Designing a minibinder against ArcA

A valine ringed by arginines sits on a helix of ArcA, the aerobic respiration control protein of Gammaproteobacteria. Two helices of a 90-residue minibinder lie against this patch and the nearby loops. All structures and outcomes here are computed, and none has been checked by experiment.

Target sequence: MTTSPNRFNPRELTIRARNLLSRTMNLGTVSEERRSVESYKFNGWELDINSRSLIGPDGEQYKLPRSEFRAMLHFCENPGKIQSRAELLKKMTGRELKPHDRTVDVTIRRIRKHFESTPDTPEIIATIHGEGYRFCGDLED

Starting binder: DEDELFELLLEAWEQFKAENGDDDDDDDDDDEEEAIAQLISGFIEVYNNGGDEEDIERVYEEHSKGGSEFLRRLREILREIAKRYLAENR

Folding the sequences together gives this model.
Amino acid sequence: MTTSPNRFNPRELTIRARNLLSRTMNLGTVSEERRSVESYKFNGWELDINSRSLIGPDGEQYKLPRSEFRAMLHFCENPGKIQSRAELLKKMTGRELKPHDRTVDVTIRRIRKHFESTPDTPEIIATIHGEGYRFCGDLED
Amino acid sequence: DEDELFELLLEAWEQFKAENGDDDDDDDDDDEEEAIAQLISGFIEVYNNGGDEEDIERVYEEHSKGGSEFLRRLREILREIAKRYLAENR
């Protein structure tokens, strides 16, 4: 009768939460703060950095794969600037661009598909023919 | 043209995910997304270079290292789509 009903208990969760809070509250800056914010908001959408998710105007959440998240983060950090395919590929994967490499285009198309799920969403990422892509979102922060 | 093949491959990827369920064991699929994107890019390169079905198989083999059952099935579907497109649009 002296054995615990299970190995999981609320005190263990409290300890884990406390450690996380002390890193964010008491230490001030960590490498995560190099990105300056917890999210980017634009046109009713939100890129949540901690969850690597895109949240739509109706609250629907889309977990982003690494390449999509890295591309979106880079766009939000550089609004209005034309990003070449080479620059984007390096941010997304660290690789050099090869002739006929459509990896960036694949990732952009998948990102755009999230925005297309909400009718009348303006063009958030524009194709700049012959040069690359540009973030056209109206950032709030 | 290459944009048509590109859209077919992307649509197949999305349809496969919707129809076969996204297993919980690959919920962020960081390595899988990149692998599929590279595979698609390789098939487009074959098309742009005037390659044939054997070149599609070569690209497929270069990108078919391991991975989940989901990834393996998706690669096979994409390979067949690319092969058919080349055969029909020669």

The valine is the target's V106, and the arginines are R102, R109 and R110. Each candidate mutates the binder and is compared with the running best, initially the starting design.

1. What happens with W13D in the binder's first helix and Q38Y in its second? The pair is predicted to be harmless, and the running best stays. W13 lies against the target's V106 and R110, whereas D13 forms a salt bridge with R110. Y38 keeps the glutamine's contact with target R95, adds a hydrogen bond to it and reaches T103. The binder's E34 loses its salt bridge to R95, so gains and losses may cancel.

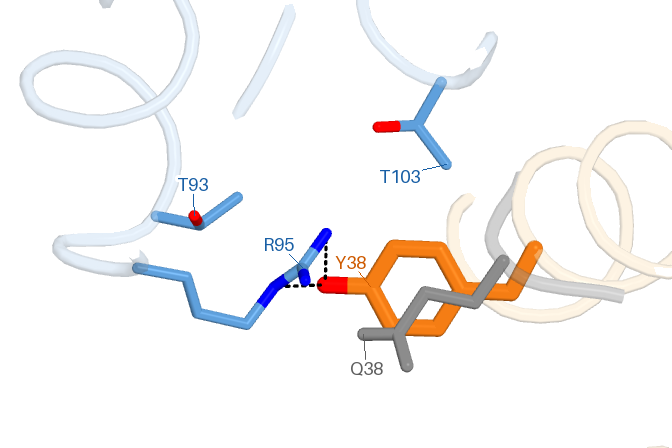
Q38Y near target T93, R95 and T103, with the old side chain gray, the new one orange and target residues blue. In every panel, a dashed line is a polar contact in that particular model; the description keeps to bonds found in a majority of the models.

2. How do W13F and E14Q, neighbours in the first helix, fare together? They come out behind in the prediction, with no reliable placement on the target. Phenylalanine offers less surface than the tryptophan that covers target V106 and R110, and glutamine lacks the charge that pairs E14 with R110. Either change could be responsible.

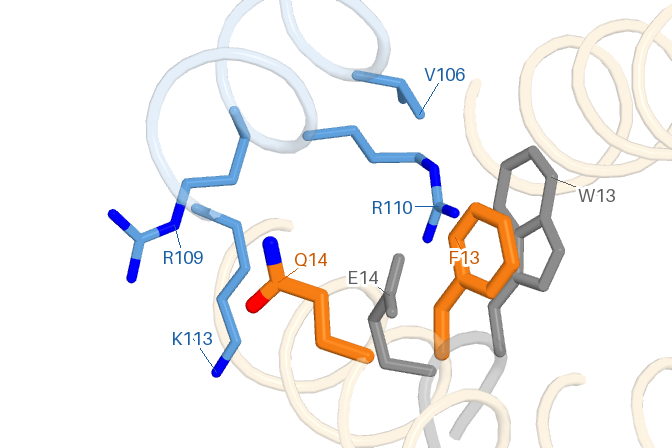
W13F and E14Q with target V106, R109, R110 and K113.

3. What about K17H in the first helix with I44E in the second? Computed binding goes down, and the binder's position becomes uncertain. In the running best, K17 sits near the like-charged target R110, and I44 only grazes R102. Removing a positive charge and adding a negative one looks reasonable beside arginines, so the known contacts do not explain the loss.

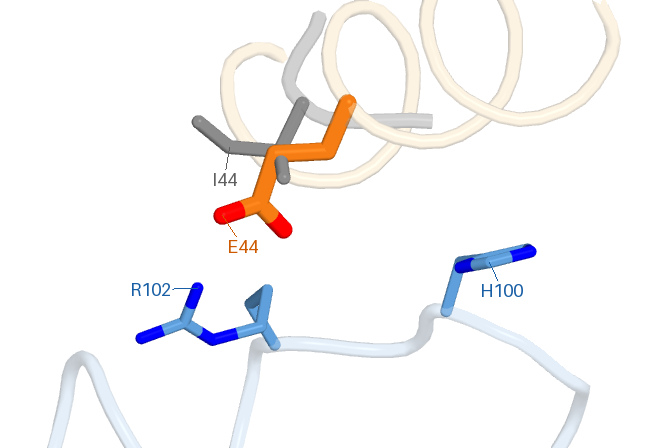
I44E near target H100 and R102, with the variant laid onto the earlier design's pose.

4. Does the binder gain or lose from E2R, near its N terminus, and D28S, in the second helix? The pair is predicted to be harmful, and no dependable complex emerges. E2 forms a salt bridge with target R102, which an arginine would tend to repel. D28 has no lasting target contact, making the charge reversal the likelier cause, though it is not tested alone.

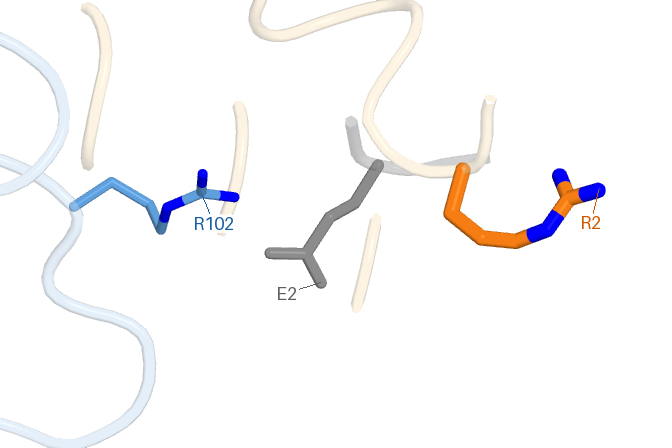
E2R beside target R102, with the variant superimposed on the earlier design's pose.

5. What does D30M do in the second helix? The modelled interaction gets weaker, and the binding arrangement is left in doubt. D30 rests against target R66, pairs with its charge and hydrogen-bonds to its backbone. Methionine can supply neither the salt bridge nor a comparable hydrogen bond, which suggests that this spot needs a polar anchor.

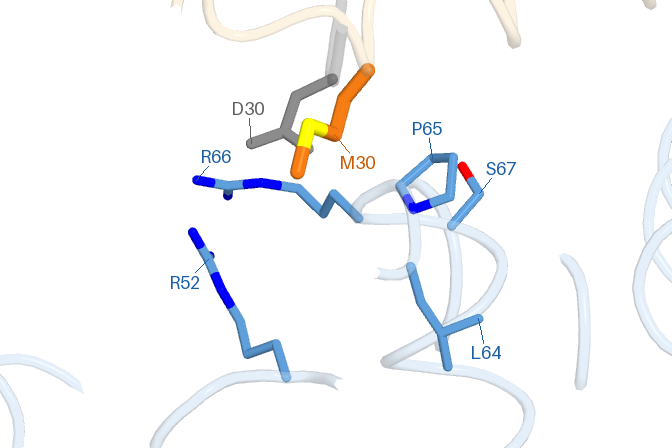
D30M with target R52, L64, P65, R66 and S67.

6. Suppose E7L and E33M are made together, one in each helix? This candidate comes out behind in the prediction and cannot be placed with confidence. Leucine gives up the salt bridge from E7 to target R109. Methionine replaces a glutamate that touches target P65 and lies near the like-charged E68. Any relief from that repulsion seems insufficient, but the two effects cannot be separated.

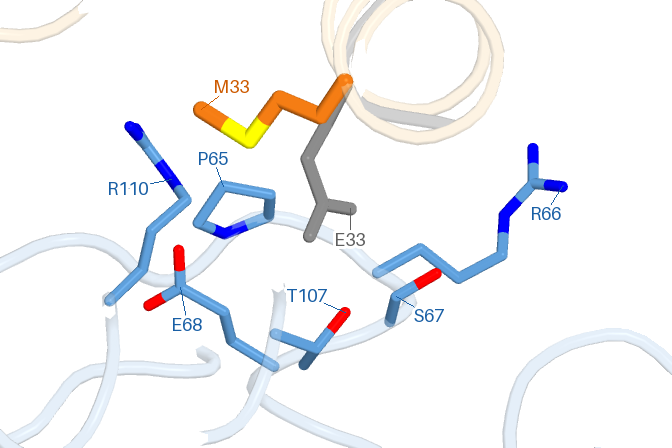
E33M among target P65, R66, S67, E68, T107 and R110, with the variant laid onto the earlier design's pose.

7. How does the second helix take E34R? Computed binding falls, with no trustworthy pose. E34 lies against target T93 and forms a salt bridge with R95. An arginine here probably turns that attraction into repulsion.

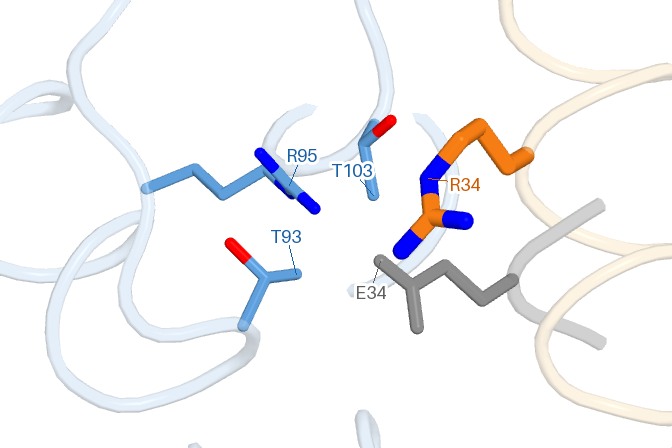
E34R with target T93, R95 and T103.

8. And the same substitution one position earlier, E33R? It is predicted to be harmful, and the docking is again uncertain. Since the binder's E33 is close to target E68, a positive charge might seem attractive. But the target's R66 and R110 are also in the neighbourhood, and they may count for more than one acidic residue.

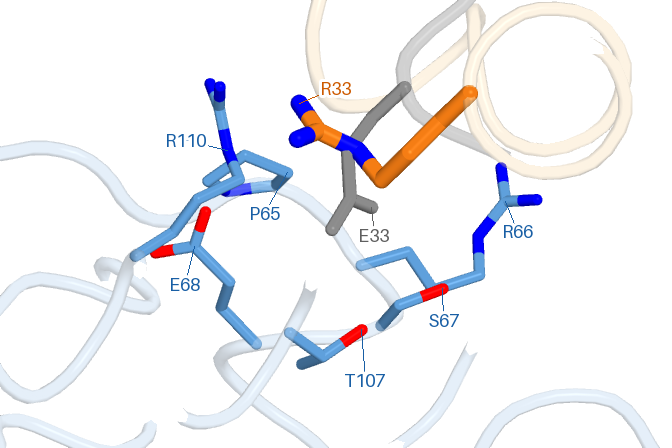
E33R among target P65, R66, S67, E68, T107 and R110.

9. What follows from K17E in the first helix? The modelled interaction gets much stronger, and this candidate becomes the running best. Where K17 holds a positive charge next to target R110, E17 makes a salt bridge with it. The binder's E14, previously paired with R110, moves over to R109 and K113. One mutation thus appears to remove a repulsion and spread the acidic side chains across more partners.

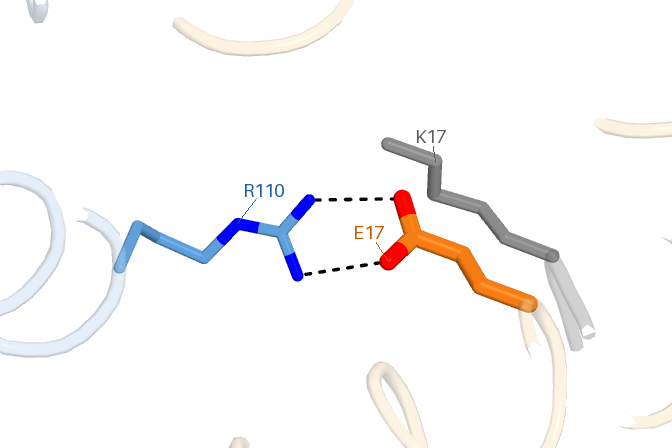
K17E beside target R110.

10. With E17 in place, what do E33F and E34L do to the second helix? Computed binding goes down sharply. In the running best, E33 also has a salt bridge to target R110. F33 trades it for uncharged contact with S67, V106, T107 and R110, while L34 still touches T93 but cannot pair with R95. The binder's D31 loses R66 as well, and I40 leaves V106. The new hydrophobic contacts seem poor compensation for these losses.

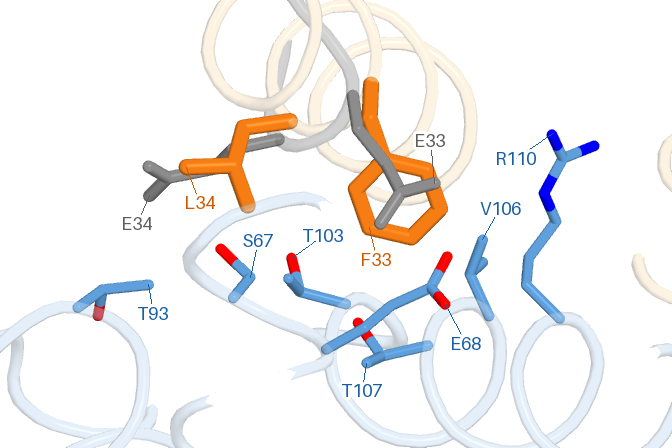
E33F and E34L with target S67, E68, T93, T103, V106, T107 and R110.

11. Where does E14S, in the first helix, leave the design? It comes out behind in the prediction. E14 forms salt bridges with target R109 and K113, but the short, neutral serine only brushes R110 and K113. The binder's A37 and Q38 also lose touch with T103. Both charge and reach could matter here.

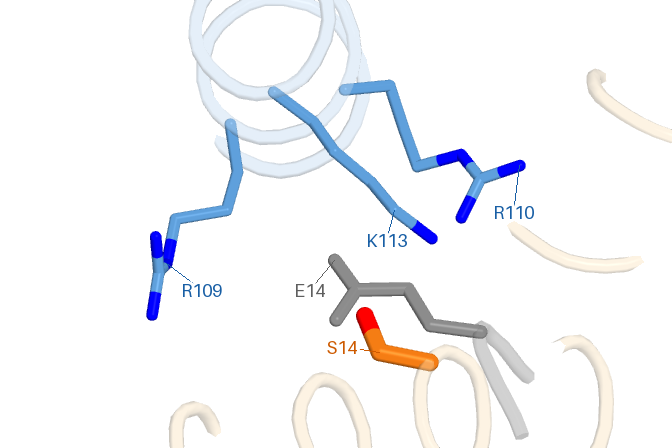
E14S with target R109, R110 and K113.

12. What comes of L10M in the first helix and E69S in the fourth? Together they are predicted to be helpful, and both are carried into a new running best. L10 contacts target V106 and R109, and the longer, more flexible methionine keeps both while reaching R110. Binder position 69 makes no regular target contact before or after. The wider packing is a plausible explanation, but neither mutation is isolated.

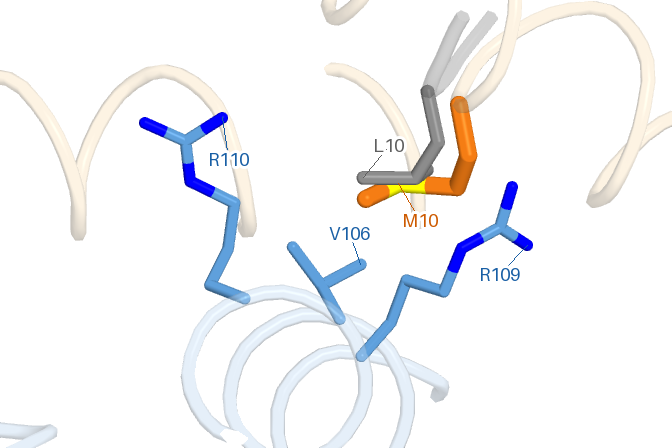
L10M with target V106, R109 and R110.

13. How does the second helix respond to Q38T with I40D? The modelled interaction gets far weaker, and no convincing pose remains. Q38 rests against target T103, and I40 against V106. Aspartate would put a charge beside a nonpolar side chain, while threonine is shorter than glutamine and less suited to a helix. Either or both may contribute.

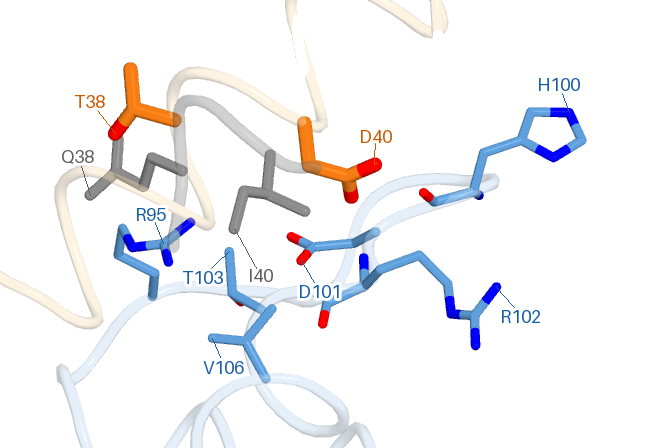
I40D and Q38T near target R95, H100, D101, R102, T103 and V106, with the variant laid onto the earlier design's pose.

14. What is the effect of E33S and S41T, both in the second helix? This candidate falls far behind in the prediction. S33 loses the glutamate's salt bridge to target R110 and makes only glancing contact there and at P65. T41 keeps the serine's hydrogen bond to the R102 backbone and adds one to T103, but leans against D101 instead of R102. The lost charge is a reasonable suspect, though threonine may share the blame.

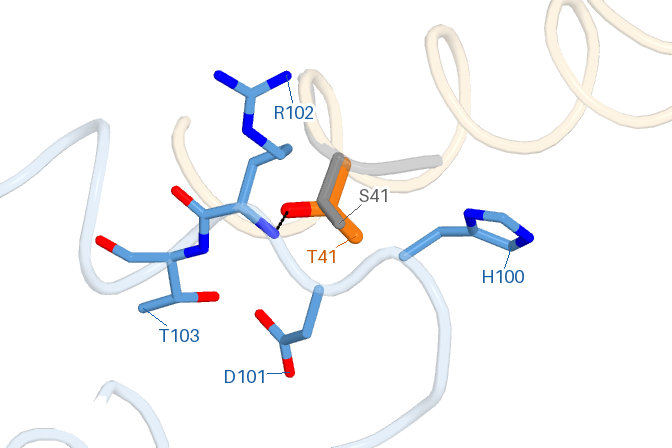
S41T near target H100, D101, R102 and T103, with the old binder laid onto the new pose.

15. What if position 10 changes again, with M10W? Computed binding drops. Methionine covers target V106, R109 and R110, whereas tryptophan keeps the arginines and reaches K113 but leaves V106. The binder's I40 also loses V106, and E14 loses its salt bridge to R109. The bulky ring seems to disturb the fit around the valine.

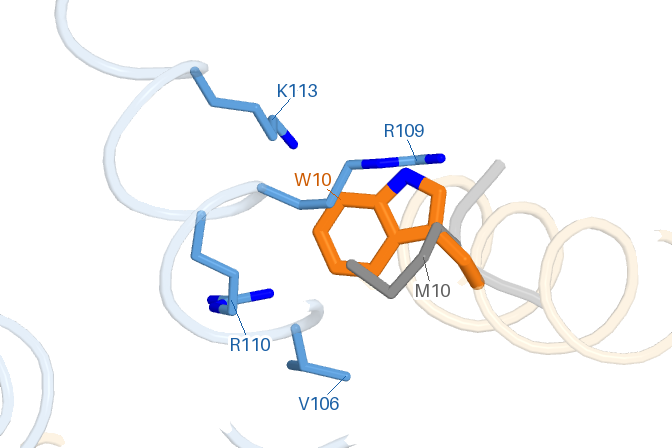
M10W with target V106, R109, R110 and K113.

16. How does E14Q fare on its own? It is predicted to be harmful. Glutamine is about the size of glutamate and still lies against target K113, but the salt bridge to R109 is gone. Together with E14S, this suggests that position 14 needs its negative charge and that length alone is not enough.

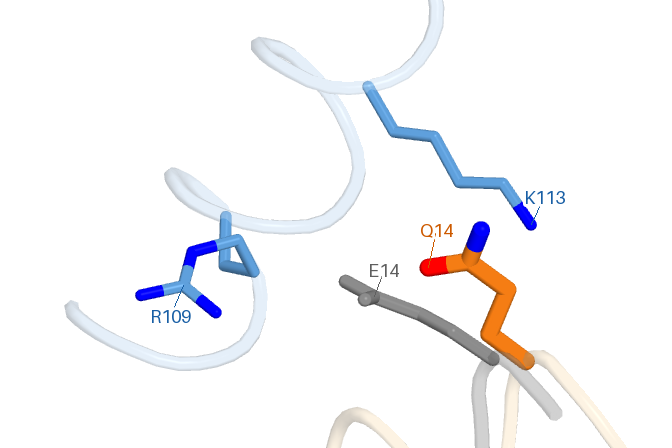
E14Q with target R109 and K113.

17. What do Q15R in the first helix and N49E in the second bring? Computed binding is about unchanged, and the running best stays. Position 15 has no persistent target contact with either side chain. N49 only skims target H100, and E49 makes no lasting contact. These charges are probably tolerated because they lie outside the main interface.

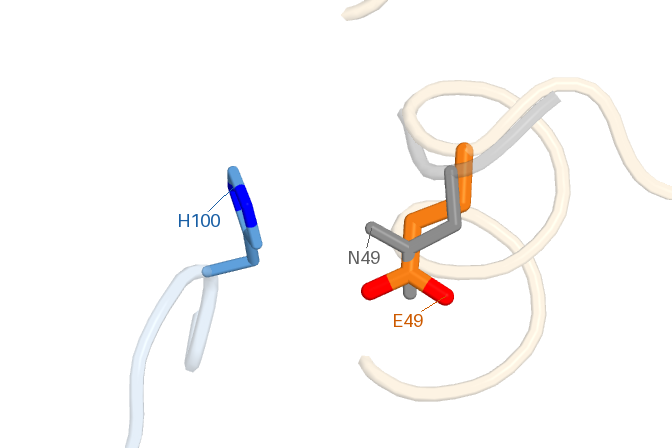
N49E near target H100.

The best design overall is candidate 12, carrying L10M, K17E and E69S. It comes out far ahead of the start in the prediction, with a confidently modelled interface.

Final binder: DEDELFELLMEAWEQFEAENGDDDDDDDDDDEEEAIAQLISGFIEVYNNGGDEEDIERVYEEHSKGGSSFLRRLREILREIAKRYLAENR

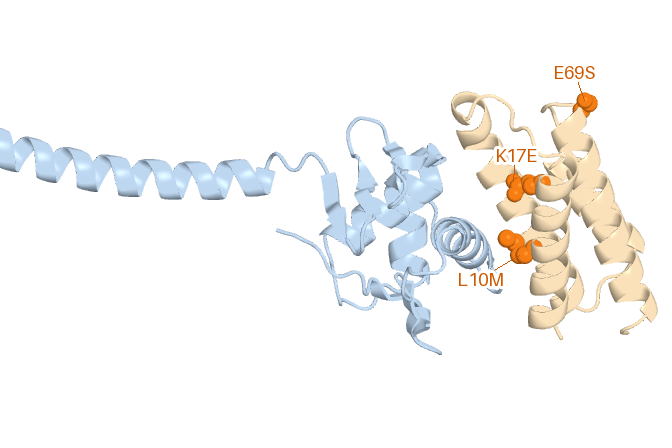
The whole final complex, with the target pale blue, the binder pale orange and the side chains that differ from the start as orange spheres.

Against this target, the predictions favor acidic side chains facing the arginines. The clearest cases are the binder's E17 opposite target R110, E14 opposite R109, D30 at R66 and E34 at R95. The binder's E33 also pairs with R110 despite the nearby E68, and every candidate that replaces it falls behind. Binder E2 and D3 meet R102 and E7 meets R109, though these are not tested singly.

Within that charged rim, the predictions favor close nonpolar packing around target V106, supplied by the binder's F6, M10, W13, A37 and I40. Methionine or leucine suits position 10 better than tryptophan, while W13 can give way to aspartate, at least alongside Q38Y. The small binder S41 hydrogen-bonds to the backbone of target R102.

The predictions argue against positive charges facing the target's arginines, neutral replacements for the salt-bridging acids and excess bulk at position 10. More tentatively, they also argue against a charge at position 40, where the binder meets the valine.